The target is a bacterial thioredoxin-dependent peroxiredoxin.

Target sequence: MTTMPKLNVGDPAPDFELLDDQGRPVRLSDFRGRPVLLYFYPKAMTSGCTRQACAFRDAMPEFERLGVTVLGVSPDPVERLQAFKAKEGLNFTLLSDPDHTVADAYGVWGEKSMYGRTYMGIIRSQFLIDENGIIRAAHYKISPAKSVPTARKDLEAWQHASQQGS

Starting minibinder sequence: GFSEEELLEIMEDMKKHMDEDDRDLVHEYFKNPEDIPQLKEAFSEFSPKELEAIKQAFELYYKLNQ

The predicted pose of the binder on its target:
């Protein structure tokens, strides 16, 4: 059972440095000045994770037009992320958190259950992080099907607030 | 072997007590157990017969929900 607290709207997003699918270091703080859609998923190339990633892939032209960076994080090693990206033609950044350290910091490494047994794993979650690195939406335990529609709602609400009601 | 009735009961239990992510991860586990060591420990108290029944129920579930 996890004891890491969930993040709240208004909290600074924990910074991190993780390797992408090409083994290049990527920091969350590299994206200051732009909104970030950050999501955590359990394992590359599984059914739900594939549907979620493909939905983000298909929405990328919309997010790019809005100036939004999408980052997907899982415990998978770099090599599995590379295969996932190639197999599904993914067009956004995937990051490897093999020791679940970043997942812990975001409160998304937690207890899961099956047949009365428990195990620790990624709770599928997503966040909108504003251009100053502040959490503006946090969704713990989101389904693959709800992922992109929820991201759209979060962005619309944040853009409305930032434009002072426009 | 396992009867269809036994497998259907396991499938209904899966749907009630496991979310989609748990089901996907267990399905992946039965394909590559060493890739998900945290599930190996969670399964350590199941008998070989129980594990085989669960495996077959998952295979049926994913076949039916393609």

All structures and outcomes described here are computed predictions, not experimental measurements.

With isoleucine in place of the binder's Glu20 and leucine in place of Asp24, predicted binding is greatly reduced. In the starting design, these helix 2 acids make polar contacts: Glu20 forms a salt bridge with target Arg51, and Asp24 hydrogen-bonds to the backbone of target Gly48. Hydrocarbon side chains can do neither, which may explain the loss, although the variant cannot be placed reliably on the target. The starting design remains the parent sequence.

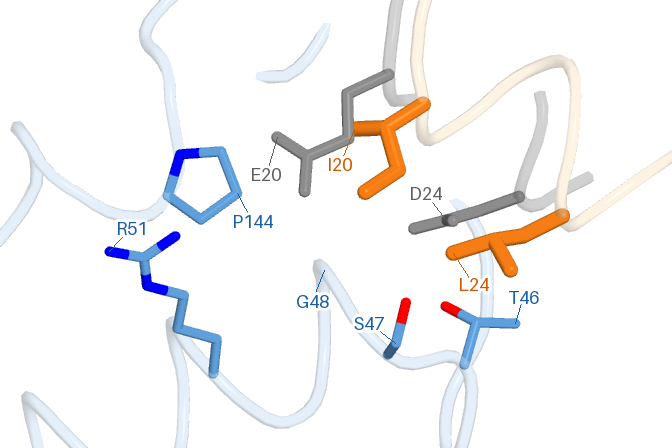
Isoleucine and leucine in place of Glu20 and Asp24, with old side chains gray, new ones orange, and target residues, including Ser47, Gly48 and Arg51, blue. Throughout, dashed lines are the polar contacts of just the one model drawn; the text goes by what most predictions agree on, which may be fewer bonds.

With valine in place of Met14 and glutamate in place of Asp21, computed binding comes out weaker than for the parent sequence. Met14 rests against target Tyr115, and Asp21 pairs with target Arg124. Valine may fall short of the ring, or the longer acid may fit poorly, but the modelled complex is too uncertain to tell.

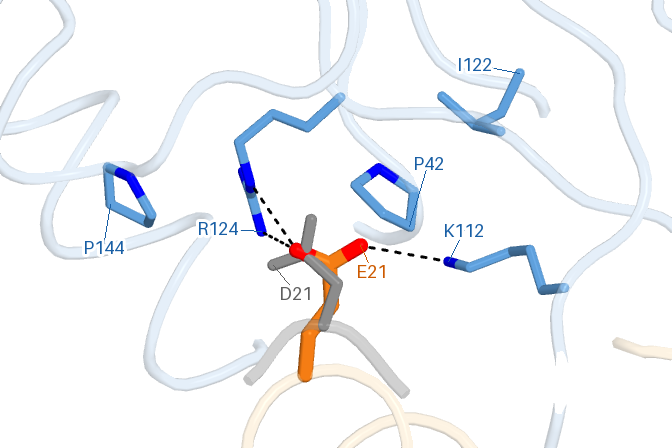
Glutamate in place of Asp21, near target Pro42, Lys112 and Arg124.

Swapped into the parent sequence, methionine in place of Phe43 boosts predicted binding. Both side chains reach from helix 3 to target Met114, and the flexible thioether may settle against it more easily than a rigid ring. Elsewhere, binder Asp13 gains a hydrogen bond to target Tyr115. The edit is carried forward.

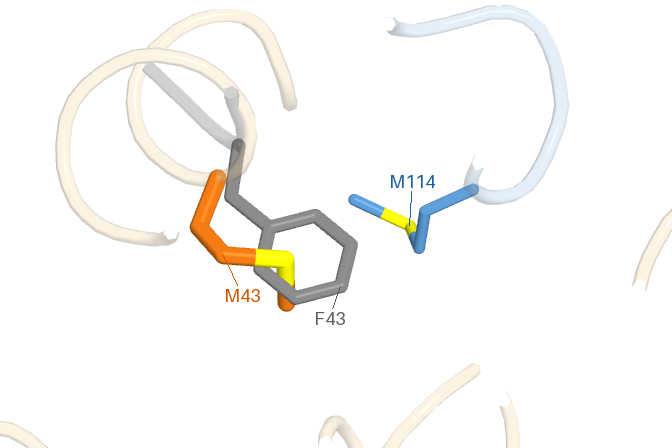
Methionine in place of Phe43, beside target Met114.

The variant with phenylalanine in place of Met14, serine in place of Asp22 and proline in place of Ala42 is expected to bind more strongly. Phe14 keeps the contact with target Tyr115, now between aromatic side chains. Ser22 retains a hydrogen bond to target Tyr119 but gives up a salt bridge to target Lys112, which binder Asp19 takes over. The new proline adds contact with target Met114 and a backbone hydrogen bond to target Arg117. No edit can be credited alone, and all three enter the parent sequence.

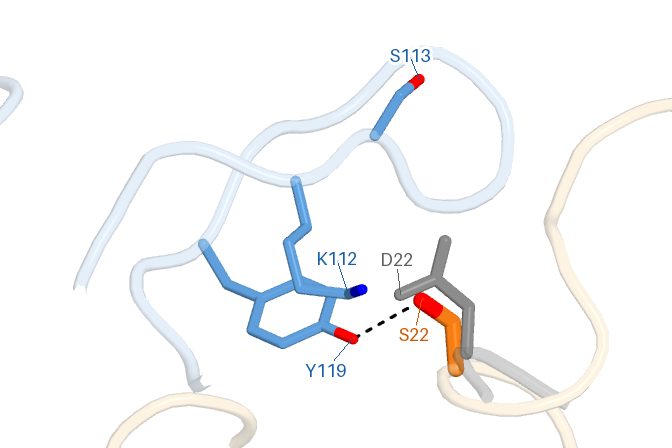
Serine in place of Asp22, near target Lys112 and Tyr119.

There is reason to expect that aspartate in place of Ser22, together with alanine in place of Glu45, makes binding stronger. The restored Asp22 again engages both Lys112 and Tyr119 of the target, while binder Asp19 switches to target Lys141 and binder Gln38 gains a hydrogen bond to the backbone of target Met120. Ala45 still touches target Arg117, without the former salt bridge. The wider polar network plausibly outweighs that loss, and both edits are kept.

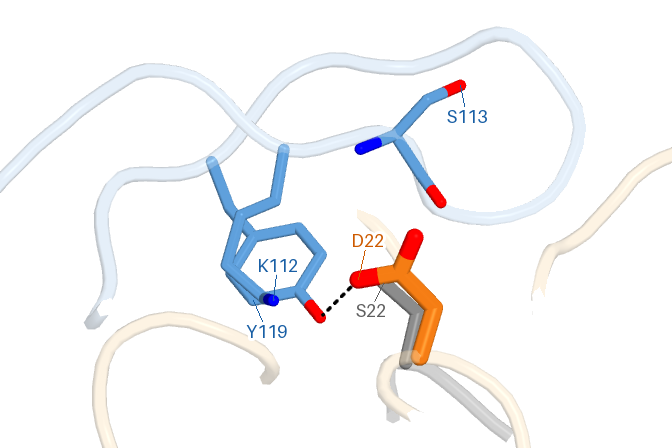
Aspartate in place of Ser22, near target Lys112 and Tyr119.

Glutamate in place of Asp13, compared with the parent sequence, is predicted to leave affinity about the same. Either acid lies against target Tyr115 and hydrogen-bonds to it, so this helix 1 site seems to tolerate an extra methylene without profiting from it. Asp13 stays.

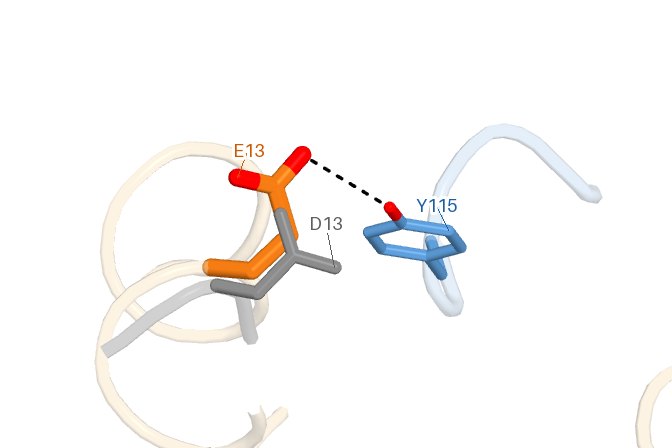
Glutamate in place of Asp13, beside target Tyr115.

With glycine in place of Glu20, modelled binding is reduced. The salt bridge to target Arg51 disappears, and glycine makes no lasting contact of its own. Losing the charge pair is the likely cause, though glycine may also loosen helix 2. Glu20 is retained.

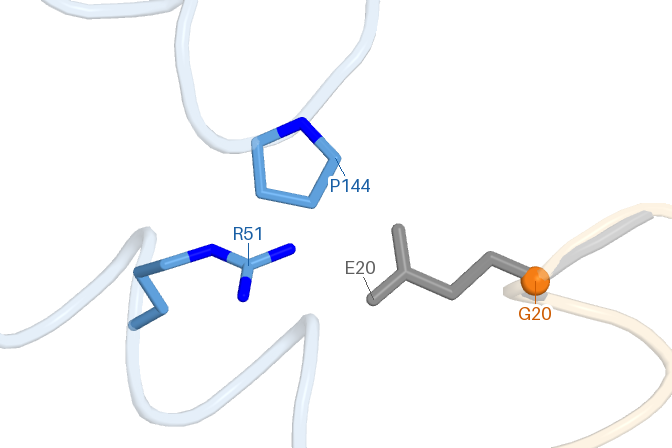
Glycine in place of Glu20, near target Arg51 and Pro144.

With isoleucine in place of Met18 and valine in place of Leu25, predicted binding comes out far weaker than for the parent sequence. Ile18 preserves the contact with target Met114. Leu25, however, nestles among target Pro42, Lys43 and Tyr119, whereas the shorter valine only grazes the proline and tyrosine. This suggests an underfilled patch, although a cost from Ile18 cannot be excluded.

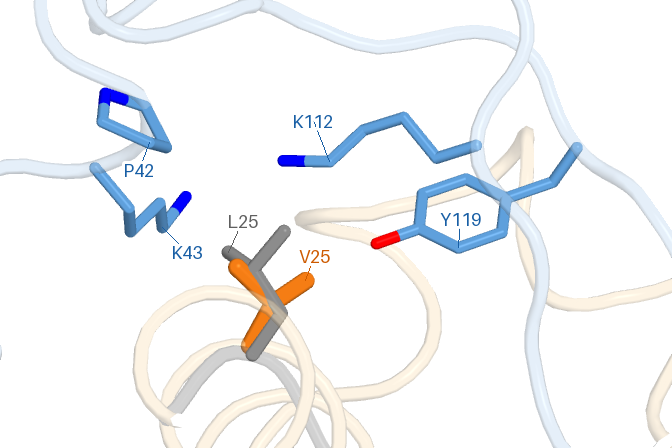
Valine in place of Leu25, near target Pro42, Lys43 and Tyr119.

Introduced into the parent sequence, glycine in place of Leu25 and glutamate in place of Asp35 severely impair computed binding. Gly25 loses all of the leucine's packing. Glu35 keeps the aspartate's salt bridge to target Arg80 and adds one to target Lys43, but the extra charge pair apparently cannot replace hydrophobic bulk at position 25.

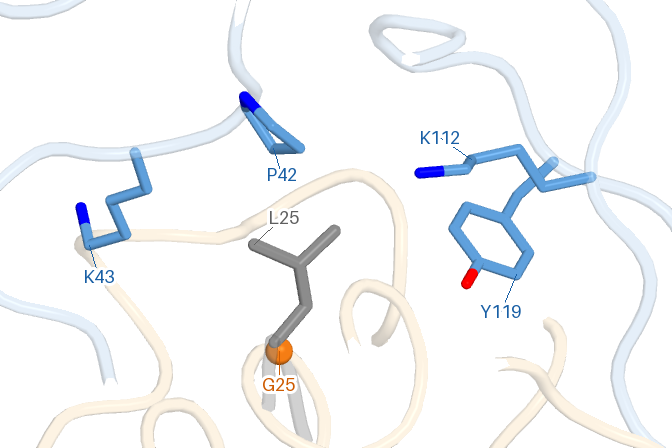
Glycine in place of Leu25, near target Pro42, Lys43 and Tyr119.

The variant with serine in place of Asp22, valine in place of Ile36 and glutamate in place of Ala45 is predicted to bind less strongly. Position 22 again cedes target Lys112 to binder Asp19, which leaves target Lys141, and Val36 hardly reaches target Lys43, where isoleucine makes contact. Glu45 recovers its salt bridge to target Arg117, seemingly without making up the difference. This agrees with the earlier preference for Asp22 with Ala45, but does not separate their effects.

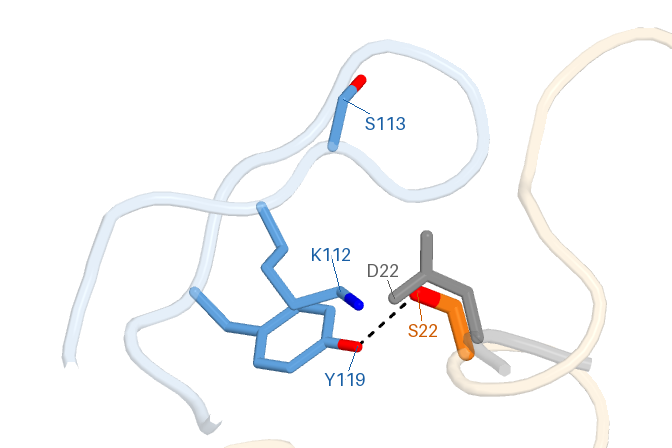
Serine in place of Asp22, with target Lys112, Ser113 and Tyr119.

There is reason to expect that serine in place of Glu20, with glutamate in place of Asp21, makes binding much weaker. The original acids pair with target Arg51 and Arg124, respectively, and no dependable arrangement emerges for the variant. Serine removes a charge that already appears useful. Glu21 again accompanies a loss, hinting that side-chain length matters there, though it is not tested alone.

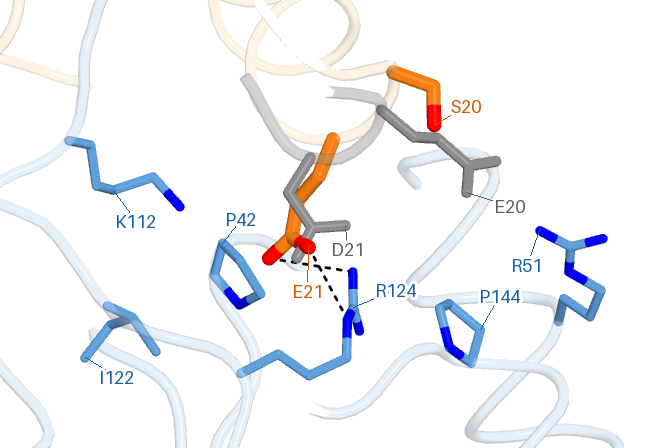
Serine and glutamate in place of Glu20 and Asp21, near target Arg51 and Arg124.

Leucine in place of Phe46 and tryptophan in place of Tyr62, compared with the parent sequence, are predicted to reduce affinity sharply. From its loop, Phe46 covers target Met114 and Tyr115, whereas leucine meets target Arg117 instead. Tyr62 only brushes target Ser47, and tryptophan finds no stable partner. The lost aromatic packing at position 46 is the more evident explanation, though the bulky indole might also disturb helix 4.

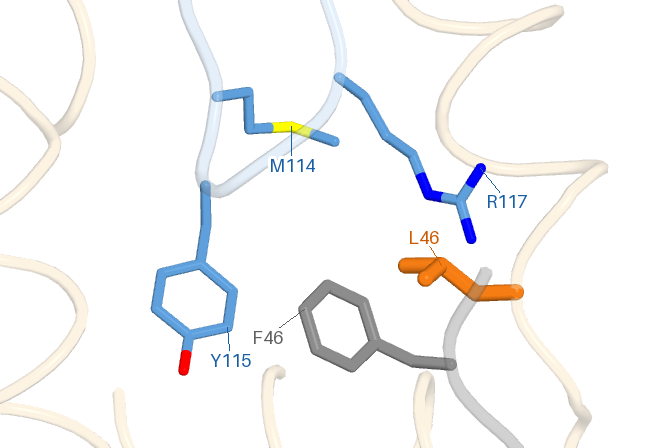
Leucine in place of Phe46, near target Met114, Tyr115 and Arg117.

With phenylalanine in place of both Leu25 and Leu39, binding is expected to be reduced. The rings keep the leucines' target partners: Pro42, Lys43 and Tyr119 for position 25, and Met114 and Tyr119 for position 39. However, binder Gln38 loses its hydrogen bond and binder Phe46 leaves target Met114, so the added bulk may displace other parts of the interface.

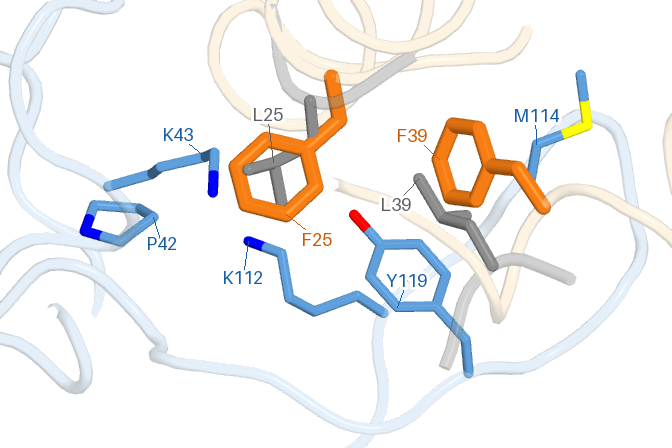
Phenylalanines in place of Leu25 and Leu39, near target Pro42, Lys43, Met114 and Tyr119.

With arginine in place of Met18, modelled binding comes out far weaker than for the parent sequence. Arginine still touches target Met114 and also reaches target Tyr115, but binder Asp13 and His17 no longer lie against that tyrosine. A charged group is probably costly to strip of water beside these largely nonpolar residues, and it may crowd its neighbours.

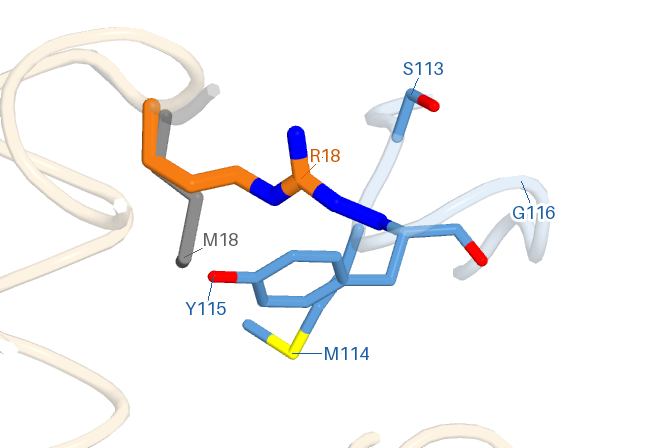
Arginine in place of Met18, beside target Met114 and Tyr115.

Swapped into the parent sequence, valine in place of Asp13 and tryptophan in place of Glu20 greatly impair predicted binding. Val13 touches target Tyr115 without the hydrogen bond. Trp20 spreads over target Gly48, Arg51 and Pro144 but cannot form the salt bridge. Both edits leave only packing where there was a polar bond, an exchange that appears unfavorable here.

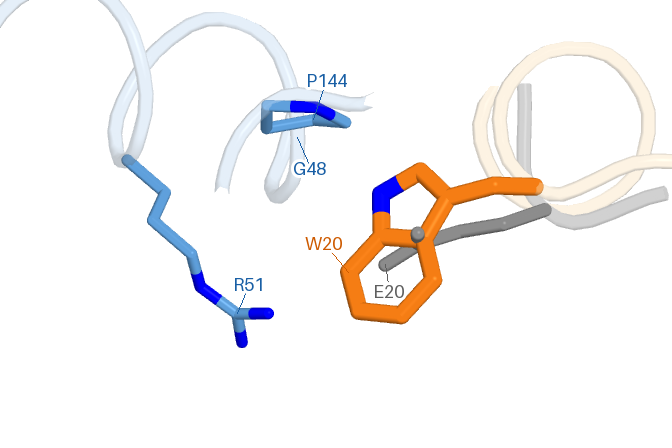
Tryptophan in place of Glu20, near target Gly48, Arg51 and Pro144.

The variant with glutamate in place of Gln38 is predicted to bind much less strongly. Gln38 lies on target Tyr119 and hydrogen-bonds to the backbone of target Met120, while glutamate abandons both for target Trp109. The two side chains are nearly the same shape, but only the amide can donate a hydrogen bond. A backbone carbonyl partner, which would repel a carboxylate, could explain so large an effect.

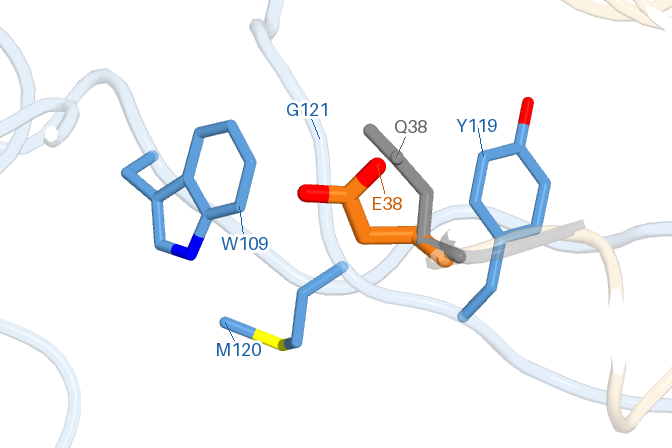
Glutamate in place of Gln38, near target Trp109, Tyr119 and Met120.

The best design overall carries Phe14, Pro42, Met43 and Ala45, with the original Asp22 restored. It is predicted to bind far more strongly than the starting design, and its interface is modelled with confidence.

Final sequence: GFSEEELLEIMEDFKKHMDEDDRDLVHEYFKNPEDIPQLKEPMSAFSPKELEAIKQAFELYYKLNQ

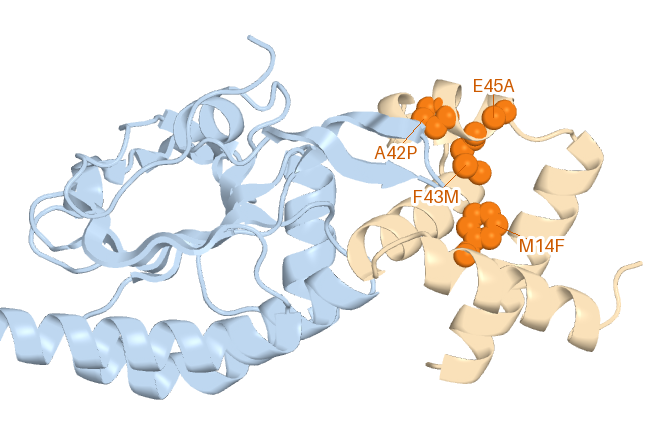
The final complex, with the target pale blue, the binder pale orange, and side chains that differ from the start as orange spheres.

The predictions favor a binder that surrounds target Met114, Tyr115 and Tyr119 with well-fitted nonpolar side chains. Binder Phe14, Met18, Leu25, Leu39, Pro42, Met43 and Phe46 supply them, with Met43 the only gain traced to a single edit. Size appears to matter: leucine is favored at position 25, where smaller and larger replacements all accompany losses, though always alongside another edit.

Around this core, the predictions favor binder acids facing the target's basic residues: Glu20 for Arg51 and, less directly supported, Asp21 for Arg124 and Asp22 for Lys112. Position 13 accepts either acid as a partner for target Tyr115, and position 38 prefers a neutral amide that can bond to the target backbone. Not every salt bridge is needed, since the best design does without one at position 45. The changes to avoid are arginine at 18, glutamate at 38, loss of the acid at 20 and, probably, trimming the hydrophobic side chains at 25 and 46.